# Shaping a minibinder for a head decoration protein

The target is a head decoration protein from unclassified Chloroflexota.

Target sequence: MPRTNLPKTTAKGAYPTLPIAANSLDIVFTAADVANKNEFVPTGNDLVLAWNSGASVYTATATSAPDPQNRTGDIGAYSIDAGEIAHMGPVRTLGWVQPDGKVYLEANNAAIKFAVIALP

Starting binder: SEAYVNLFVDPDNGVVLFRSKNKDKEEQRKLFKILAEILAEYLRETNGDDASFAFEFVLDDDD

Modelled complex:
């Protein structure tokens, strides 16, 4: 089953053009796809956030890339309290890019929302 | 009816600007706190531990 692609936004690098455009959203949270899981195509330095928009503790996982020396490195399920936002630690590093060129994410509930922001 | 959430990152000059107009100001404050922590680490990785950084947080009011 193909993973659902997360939309990625781009942080602006230079002094902002004024006026600010209406509905210009450089950070967009998308509900996790519990059934199919999630992925995105990394572009340089990506920031990944997980927001628990629900009323209970839920978890998010970043899947490590396969290691030819048989080391395991999956980040186990992170518990995120209701209403909190977490940074998904290793997903911005090379150790988390899969052989297909993507980063894999999953959550145990759709109340977890992911945001992916490319940094310059 | 007009909202924005803009993140400006200039790693060469060590500058981050977060500027937002959004009805949920508490959500934006939480987001800024996390961004400041993460982007400080990013800038130190890019510019070194003794680089100076400027962080600016602006919540525009609905007038």
């Amino acid at each position: 089953m193909p993973r659902t692609n997360l939309p990625k936004t781009t942080a602006k690098g230079a002094y902002p053009t004024l006026p600010i455009a209406a509905n210009s959203l450089d950070i967009v949270f998308t509900a996790a796809d519990v059934a199919n899981k999630n992925e995105f195509v990394p572009t340089g330095n990506d920031l990944v956030l997980a927001w628990n928009s629900g009323a209970s503790v839920y978890t998010a996982t970043a899947t490590s890339a396969p290691d030819p020396q048989n080391r395991t490195g999956d980040i186990g399920a992170y518990s995120i309290d209701a209403g909190e936002i977490a940074h998904m630690g290793p997903v911005r590093t090379l150790g988390w890019v899969q052989p297909d060129g993507k980063v894999y994410l999953e959550a145990n509930n759709a109340a977890i929302k992911f945001a992916v922001i490319a940094l310059p | 009816s007009e909202a924005y959430v803009n993140l400006f990152v200039d790693p060469d000059n060590g500058v981050v600007l977060f500027r937002s107009k959004n009805k949920d100001k508490e959500e934006q404050r939480k987001l800024f706190k996390i961004l400041a922590e993460i982007l400080a680490e990013y800038l130190r990785e890019t510019n070194g531990d003794d680089a100076s950084f400027a962080f600016e947080f602006v919540l525009d009011d609905d007038d």

None of these binders has been made or tested, so every structure and binding effect is a prediction.

## The binder's strands and helix

Q: What does F8V + I38M + E41A do to the starting design?

A: Predicted affinity is far lower. Originally, binder Phe8 rests against target Lys12, Pro16 and Ile20, binder Ile38 meets target Leu47 and His87, and binder Glu41 has no steady contact. The candidate cannot be placed reliably. Losing the aromatic ring may matter, but the mutations are not separated.

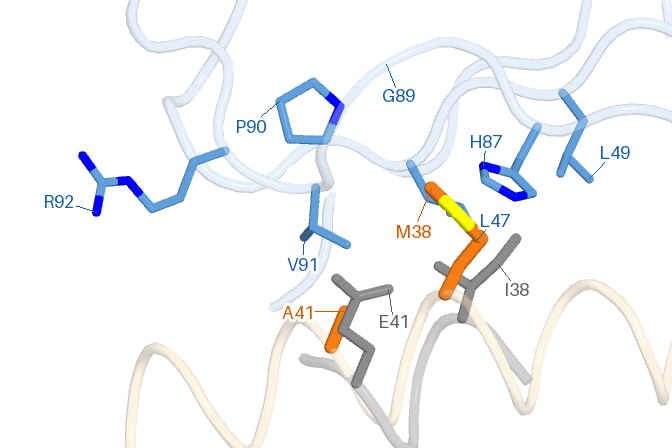
I38M and E41A near target Leu47, His87 and Arg92, with old side chains gray, new ones orange and target residues blue. Here and below, any dashes link polar atoms that lie close in one sampled model; the discussion ignores those that don't recur across predictions.

Q: How does V5P + L17F fare?

A: It comes out far behind in the prediction. In the binder's first strand, Val5 forms backbone hydrogen bonds with target Ser24 and Asp26, while binder Leu17 has no consistent partner. Proline lacks an amide hydrogen, so broken strand pairing could explain why no convincing complex emerges.

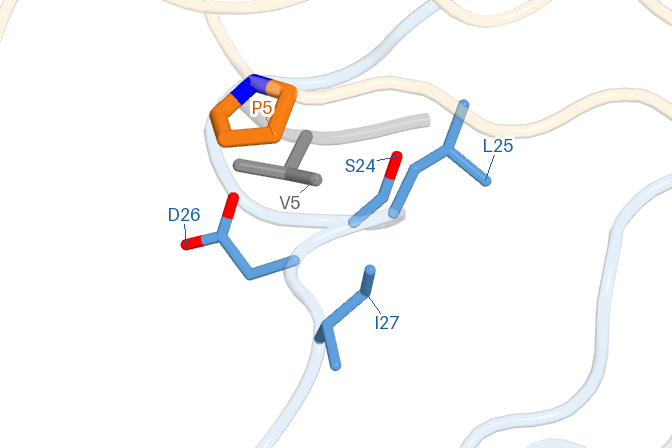
V5P beside target Ser24, Leu25, Asp26 and Ile27.

Q: What about L7R alone?

A: Predicted affinity is much lower, so the starting design stays. Binder Leu7 touches target Ala11 and bonds through its backbone to target Lys12 and Asp26. Arginine leaves the placement uncertain, probably because a long, charged side chain fits poorly here.

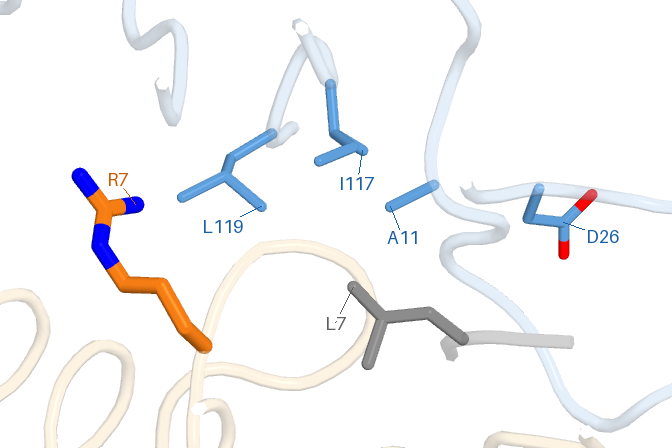
L7R laid onto the earlier design's pose, near target Ala11, Asp26 and Ile117.

Q: What happens with E27Q?

A: This candidate comes out ahead in the prediction, and E27Q is carried forward. Like the glutamate, Gln27 on the binder's helix lies against target Trp51, and binder Ile34 gains a contact with target Ala86. A neutral amide may suit the aromatic surface better than a negative charge.

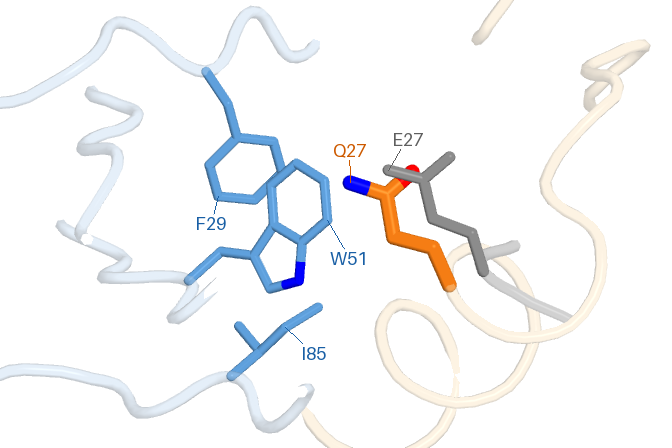
E27Q near target Phe29, Trp51 and Ile85.

## The binder's loops and other contacts

Q: Where does A3L + L17F land?

A: Far behind the best design so far in the prediction. Binder loop residue Ala3 hydrogen-bonds through its backbone to target Asn23, and Leu17 on the binder's second strand now touches target Tyr15. The candidate has no clear binding mode. Added bulk may be responsible, though neither mutation is tried alone.

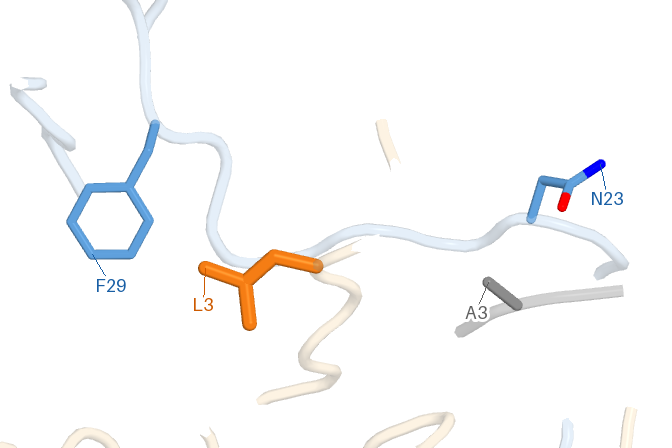
A3L laid onto the earlier design's pose, near target Asn23 and Phe29.

Q: What is the effect of P11H + E45L?

A: Predicted affinity is sharply lower. Binder Pro11 sits against target Pro120, and binder Glu45 forms a salt bridge with target Arg92. The new contacts are uncertain, but leucine cannot supply that charge pairing, and histidine may fit less snugly than proline.

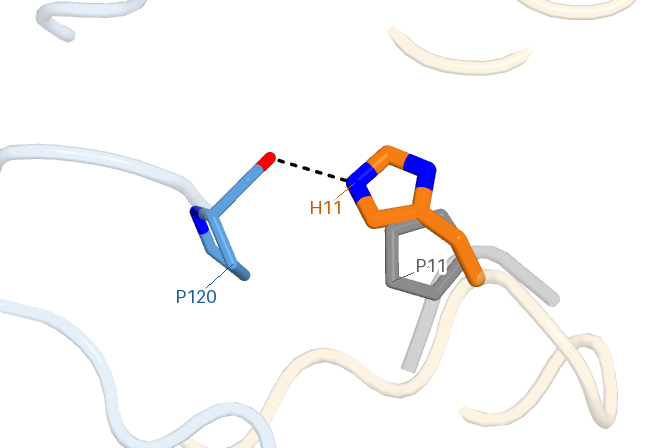
P11H beside target Pro120.

Q: How does E2M + L17K + L39P compare?

A: The prediction puts it far behind. Binder Glu2, Leu17 and Leu39 touch target Ala22, Tyr15 and Leu119, respectively, and the candidate has no dependable placement. Proline is a plausible culprit, since it tends to break helices and removes leucine's hydrophobic reach.

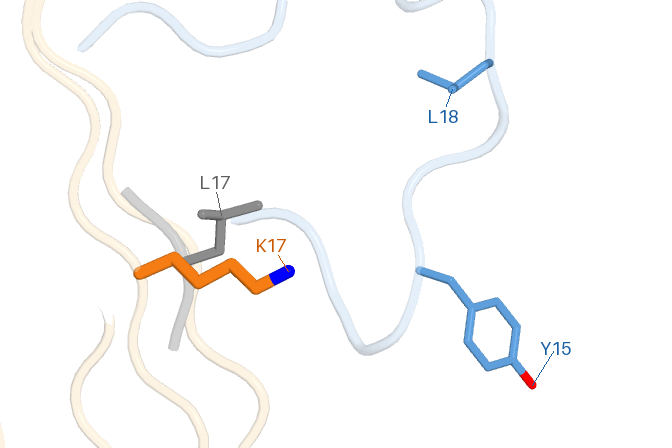
L17K near target Tyr15 and Leu18.

## The paired strand and the helix face

Q: What comes of L7I + I34L + L39F?

A: Much lower predicted affinity. Binder Leu7 contacts target Ala11, binder Ile34 lies across target Ile85, Ala86 and His87, and binder Leu39 meets target Leu119. All three stay hydrophobic, yet no reliable complex results, suggesting that branching and size matter too.

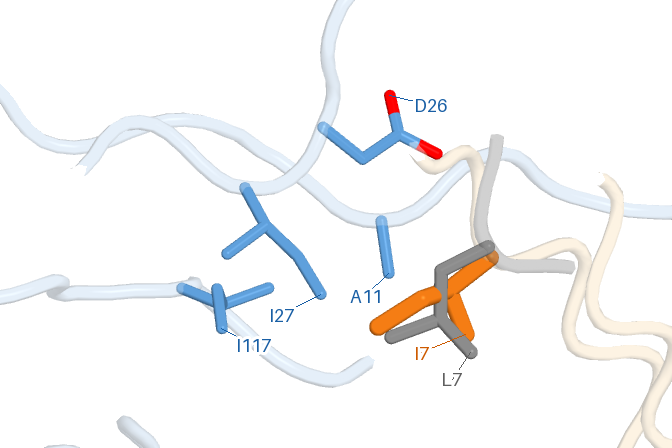
L7I among target Ala11, Asp26, Ile27 and Ile117.

Q: And N6D + V9I + D24S?

A: It comes out far behind in the prediction. Binder Asn6 hydrogen-bonds to target Ser24 and Asp26, binder Val9 pairs with the backbone of target Lys12, and binder Asp24 only grazes target Trp51. The new arrangement is unresolved, but aspartate lacks asparagine's side-chain donor and could repel target Asp26.

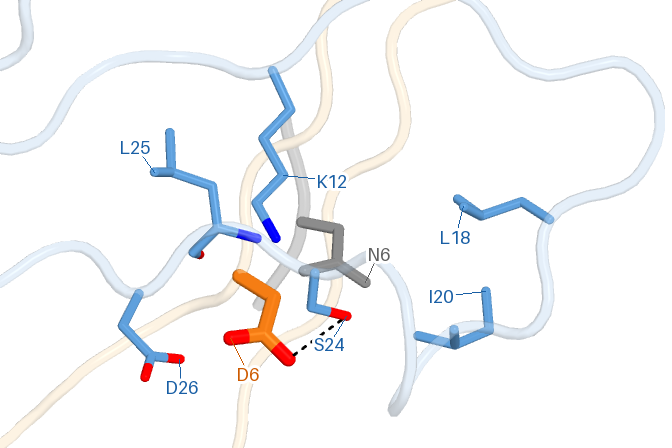
N6D near target Lys12, Ser24 and Asp26.

Q: What does Q27F do?

A: Predicted affinity is far lower. The contact between binder Gln27 and target Trp51 gives way to an uncertain interface. Aromatic rings often stack well, but this position may need a slimmer, flexible, polar side chain.

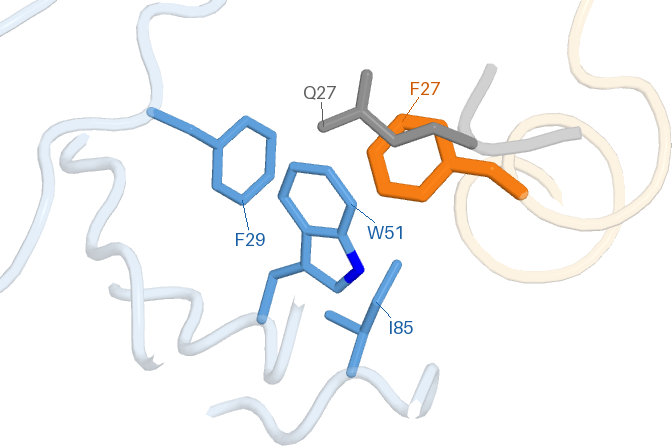
Q27F near target Phe29, Trp51 and Ile85.

Q: How does P11F + L31V turn out?

A: In the prediction, it falls a long way behind. Binder Pro11 touches target Pro120, while binder Leu31 reaches target Phe29 and Ile85. Valine may fall short of that hydrophobic patch, or phenylalanine may reshape the binder's loop. There is no trustworthy structure to decide between them.

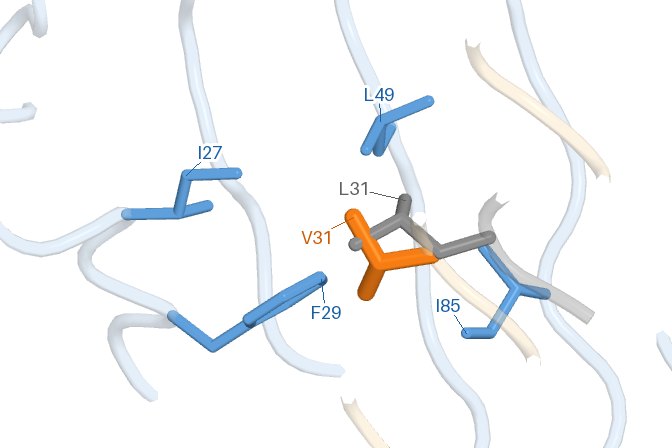
L31V facing target Ile27, Phe29, Leu49 and Ile85.

Q: What does L7R do with E27Q present?

A: Predicted affinity is again much lower. Binder Leu7 has the same contacts with target Ala11, Lys12 and Asp26, and arginine again yields no settled complex. This supports a preference for a nonpolar side chain here.

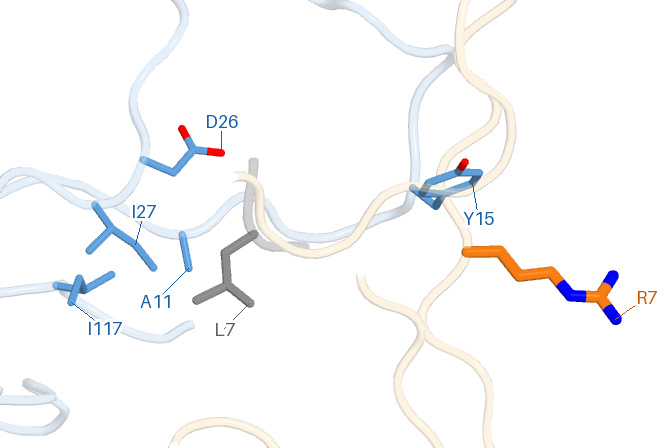
L7R laid onto the earlier design's pose, near target Ala11, Tyr15 and Asp26.

Q: What follows from E2Y + V5I + V9Y?

A: The candidate comes out far behind in the prediction. Binder Glu2 touches target Ala22, binder Val5 lies against target Leu25 and Ile27, and binder Val9 meets target Pro120. Larger side chains might crowd the paired strand, though their positions cannot be established.

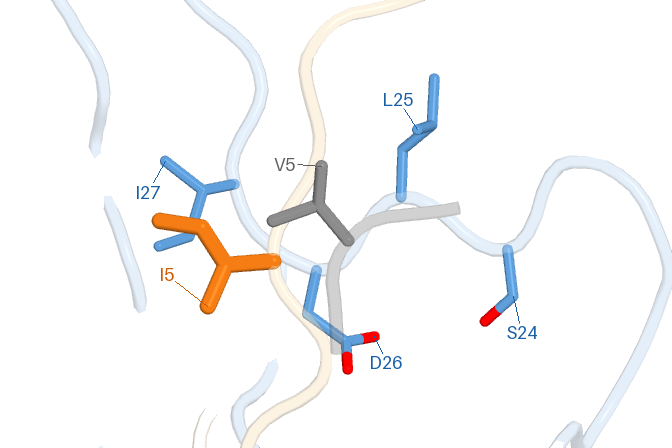
V5I laid onto the earlier design's pose, beside target Ser24, Leu25, Asp26 and Ile27.

## The flanks and center of the interface

Q: How does R19F fare?

A: Its predicted affinity is far lower. Arg19, on the binder's second strand, leans on target Leu18, and the candidate lacks a credible placement. Phenylalanine could also pack against leucine, so this contact does not explain the result.

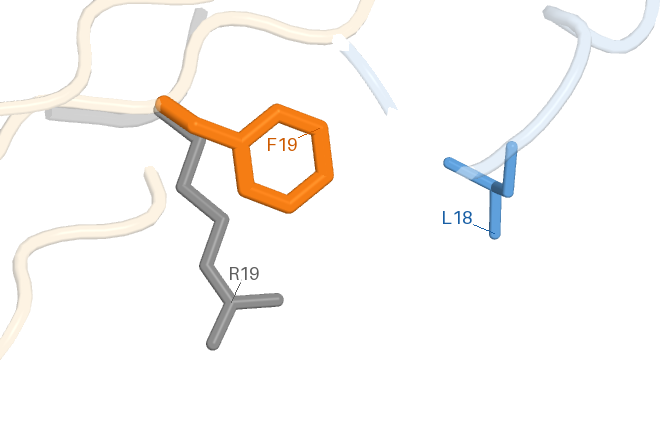
R19F beside target Leu18.

Q: What happens with Y42D?

A: The prediction places it far behind. Tyr42 on the binder's helix nestles against target Arg92 and Leu119 and hydrogen-bonds to the backbone of target Pro120. Aspartate gives no well-defined complex. A negative charge near the arginine apparently cannot replace tyrosine's reach and broad surface.

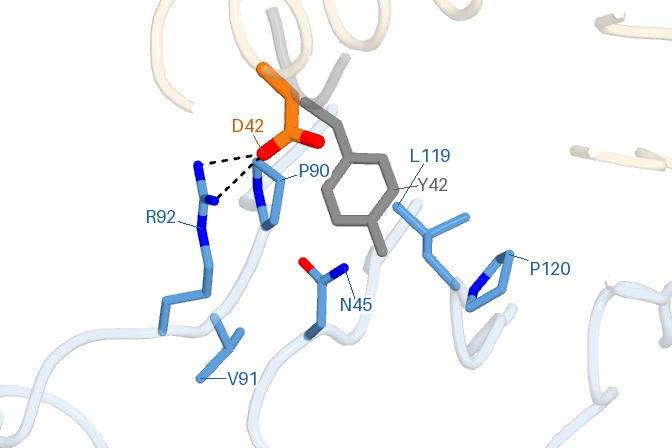
Y42D near target Arg92, Leu119 and Pro120.

Q: What about E2G + L17V + I38V?

A: Predicted affinity is higher, and all three mutations are kept. Binder Gly2 trades glutamate's contact with target Ala22 for a backbone hydrogen bond to target Asn23, perhaps helped by glycine's flexibility. Binder Val17 still touches target Tyr15, and binder Val38 still meets target Leu47 and His87.

Elsewhere, binder Arg19 and Thr46 gain hydrogen bonds to target Tyr15 and Arg92, respectively, while binder Gln27 and Ile34 lose contact with target Trp51 and Ala86. Smaller side chains may let the binder settle differently, but no single mutation can take the credit.

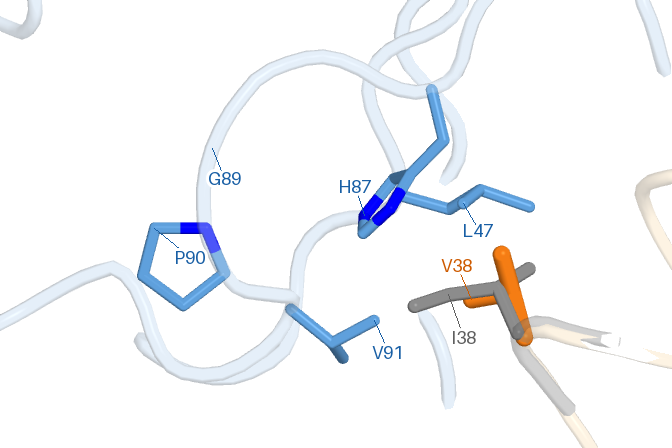
I38V facing target Leu47, His87 and Val91.

Q: Where does F8Y + I34V land?

A: It comes out ahead in the prediction and becomes the best design so far. Binder Tyr8 keeps the ring's contacts with target Lys12 and Tyr15 and exchanges target Ile20 for Pro16. Binder Val34 retains target His87 and shifts from target Leu49 to Ile85 and Ala86.

Binder Asn6, Gln27 and Lys30 also pick up packing against target Asp26, Trp51 and Ile85, respectively. Together, the mutations may seat the strand and helix more closely.

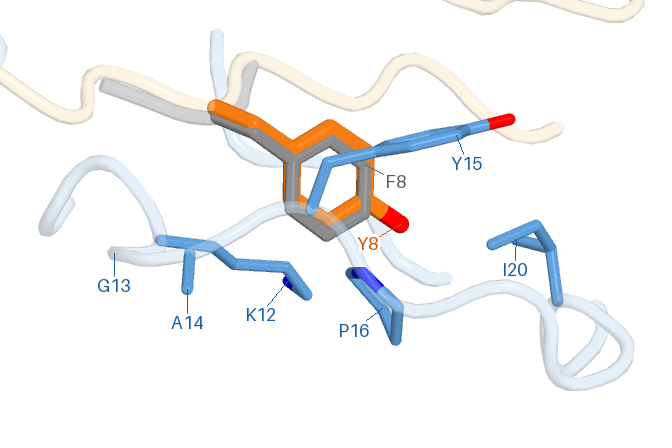
F8Y among target Lys12, Tyr15, Pro16 and Ile20.

Q: What is the effect of L31W + Y42L?

A: Predicted affinity is much lower, and neither mutation is kept. Binder Leu31 fits against target Ile27, Phe29 and Ile85, while binder Tyr42 touches target Asn45, Val91, Arg92 and Leu119. The new interface is uncertain. Tryptophan may overfill its site, and leucine lacks the hydroxyl to bond with target Pro120.

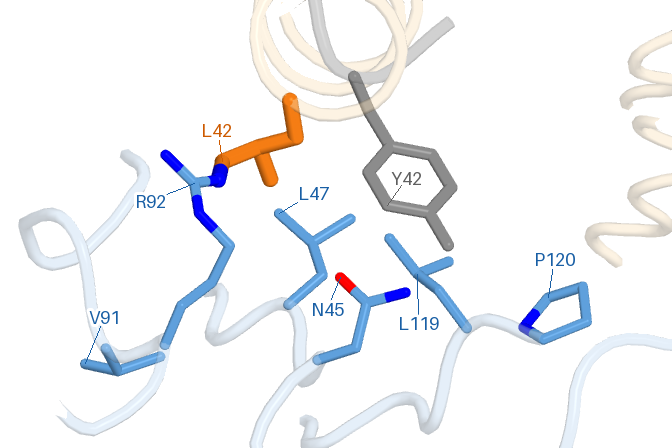
Y42L near target Asn45, Val91, Arg92, Leu119 and Pro120.

## The whole interface

The overall best design carries E2G + F8Y + L17V + E27Q + I34V + I38V. Its interface is modelled with confidence, and its predicted affinity is far higher than the starting design's.

Final binder: SGAYVNLYVDPDNGVVVFRSKNKDKEQQRKLFKVLAEVLAEYLRETNGDDASFAFEFVLDDDD

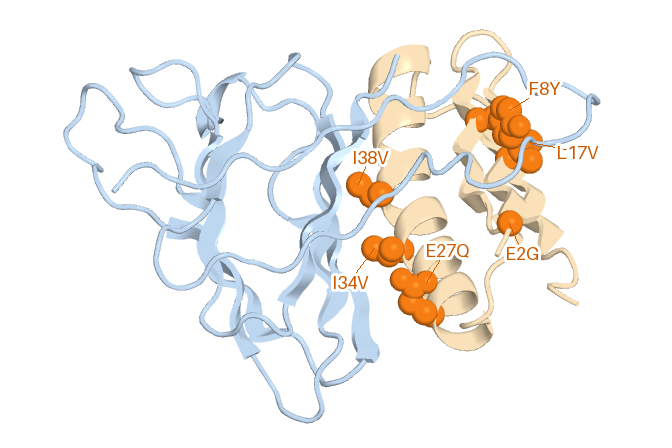
The final complex, with the target pale blue, the binder pale orange and side chains that differ from the start as orange spheres.

The predictions favor a binder strand whose backbone pairs with target Lys12, Ser24 and Asp26. It carries nonpolar Val5, Leu7 and Val9, a hydrogen-bond donor at Asn6, and an aromatic ring at position 8. On the binder's second strand, they favor keeping Arg19.

Along the binder's helix, they favor neutral Gln27 against target Trp51 and moderately sized hydrophobic residues at binder positions 31, 34, 38 and 39. Binder Tyr42 supplies both packing and a hydrogen bond, and binder Glu45 complements target Arg92.

Candidates with proline in the paired strand or helix, charge at binder positions 6, 7 or 42, or new aromatic rings all fall far behind in the prediction. The evidence is clearest at binder positions 7, 19, 27 and 42, where mutations are tried alone.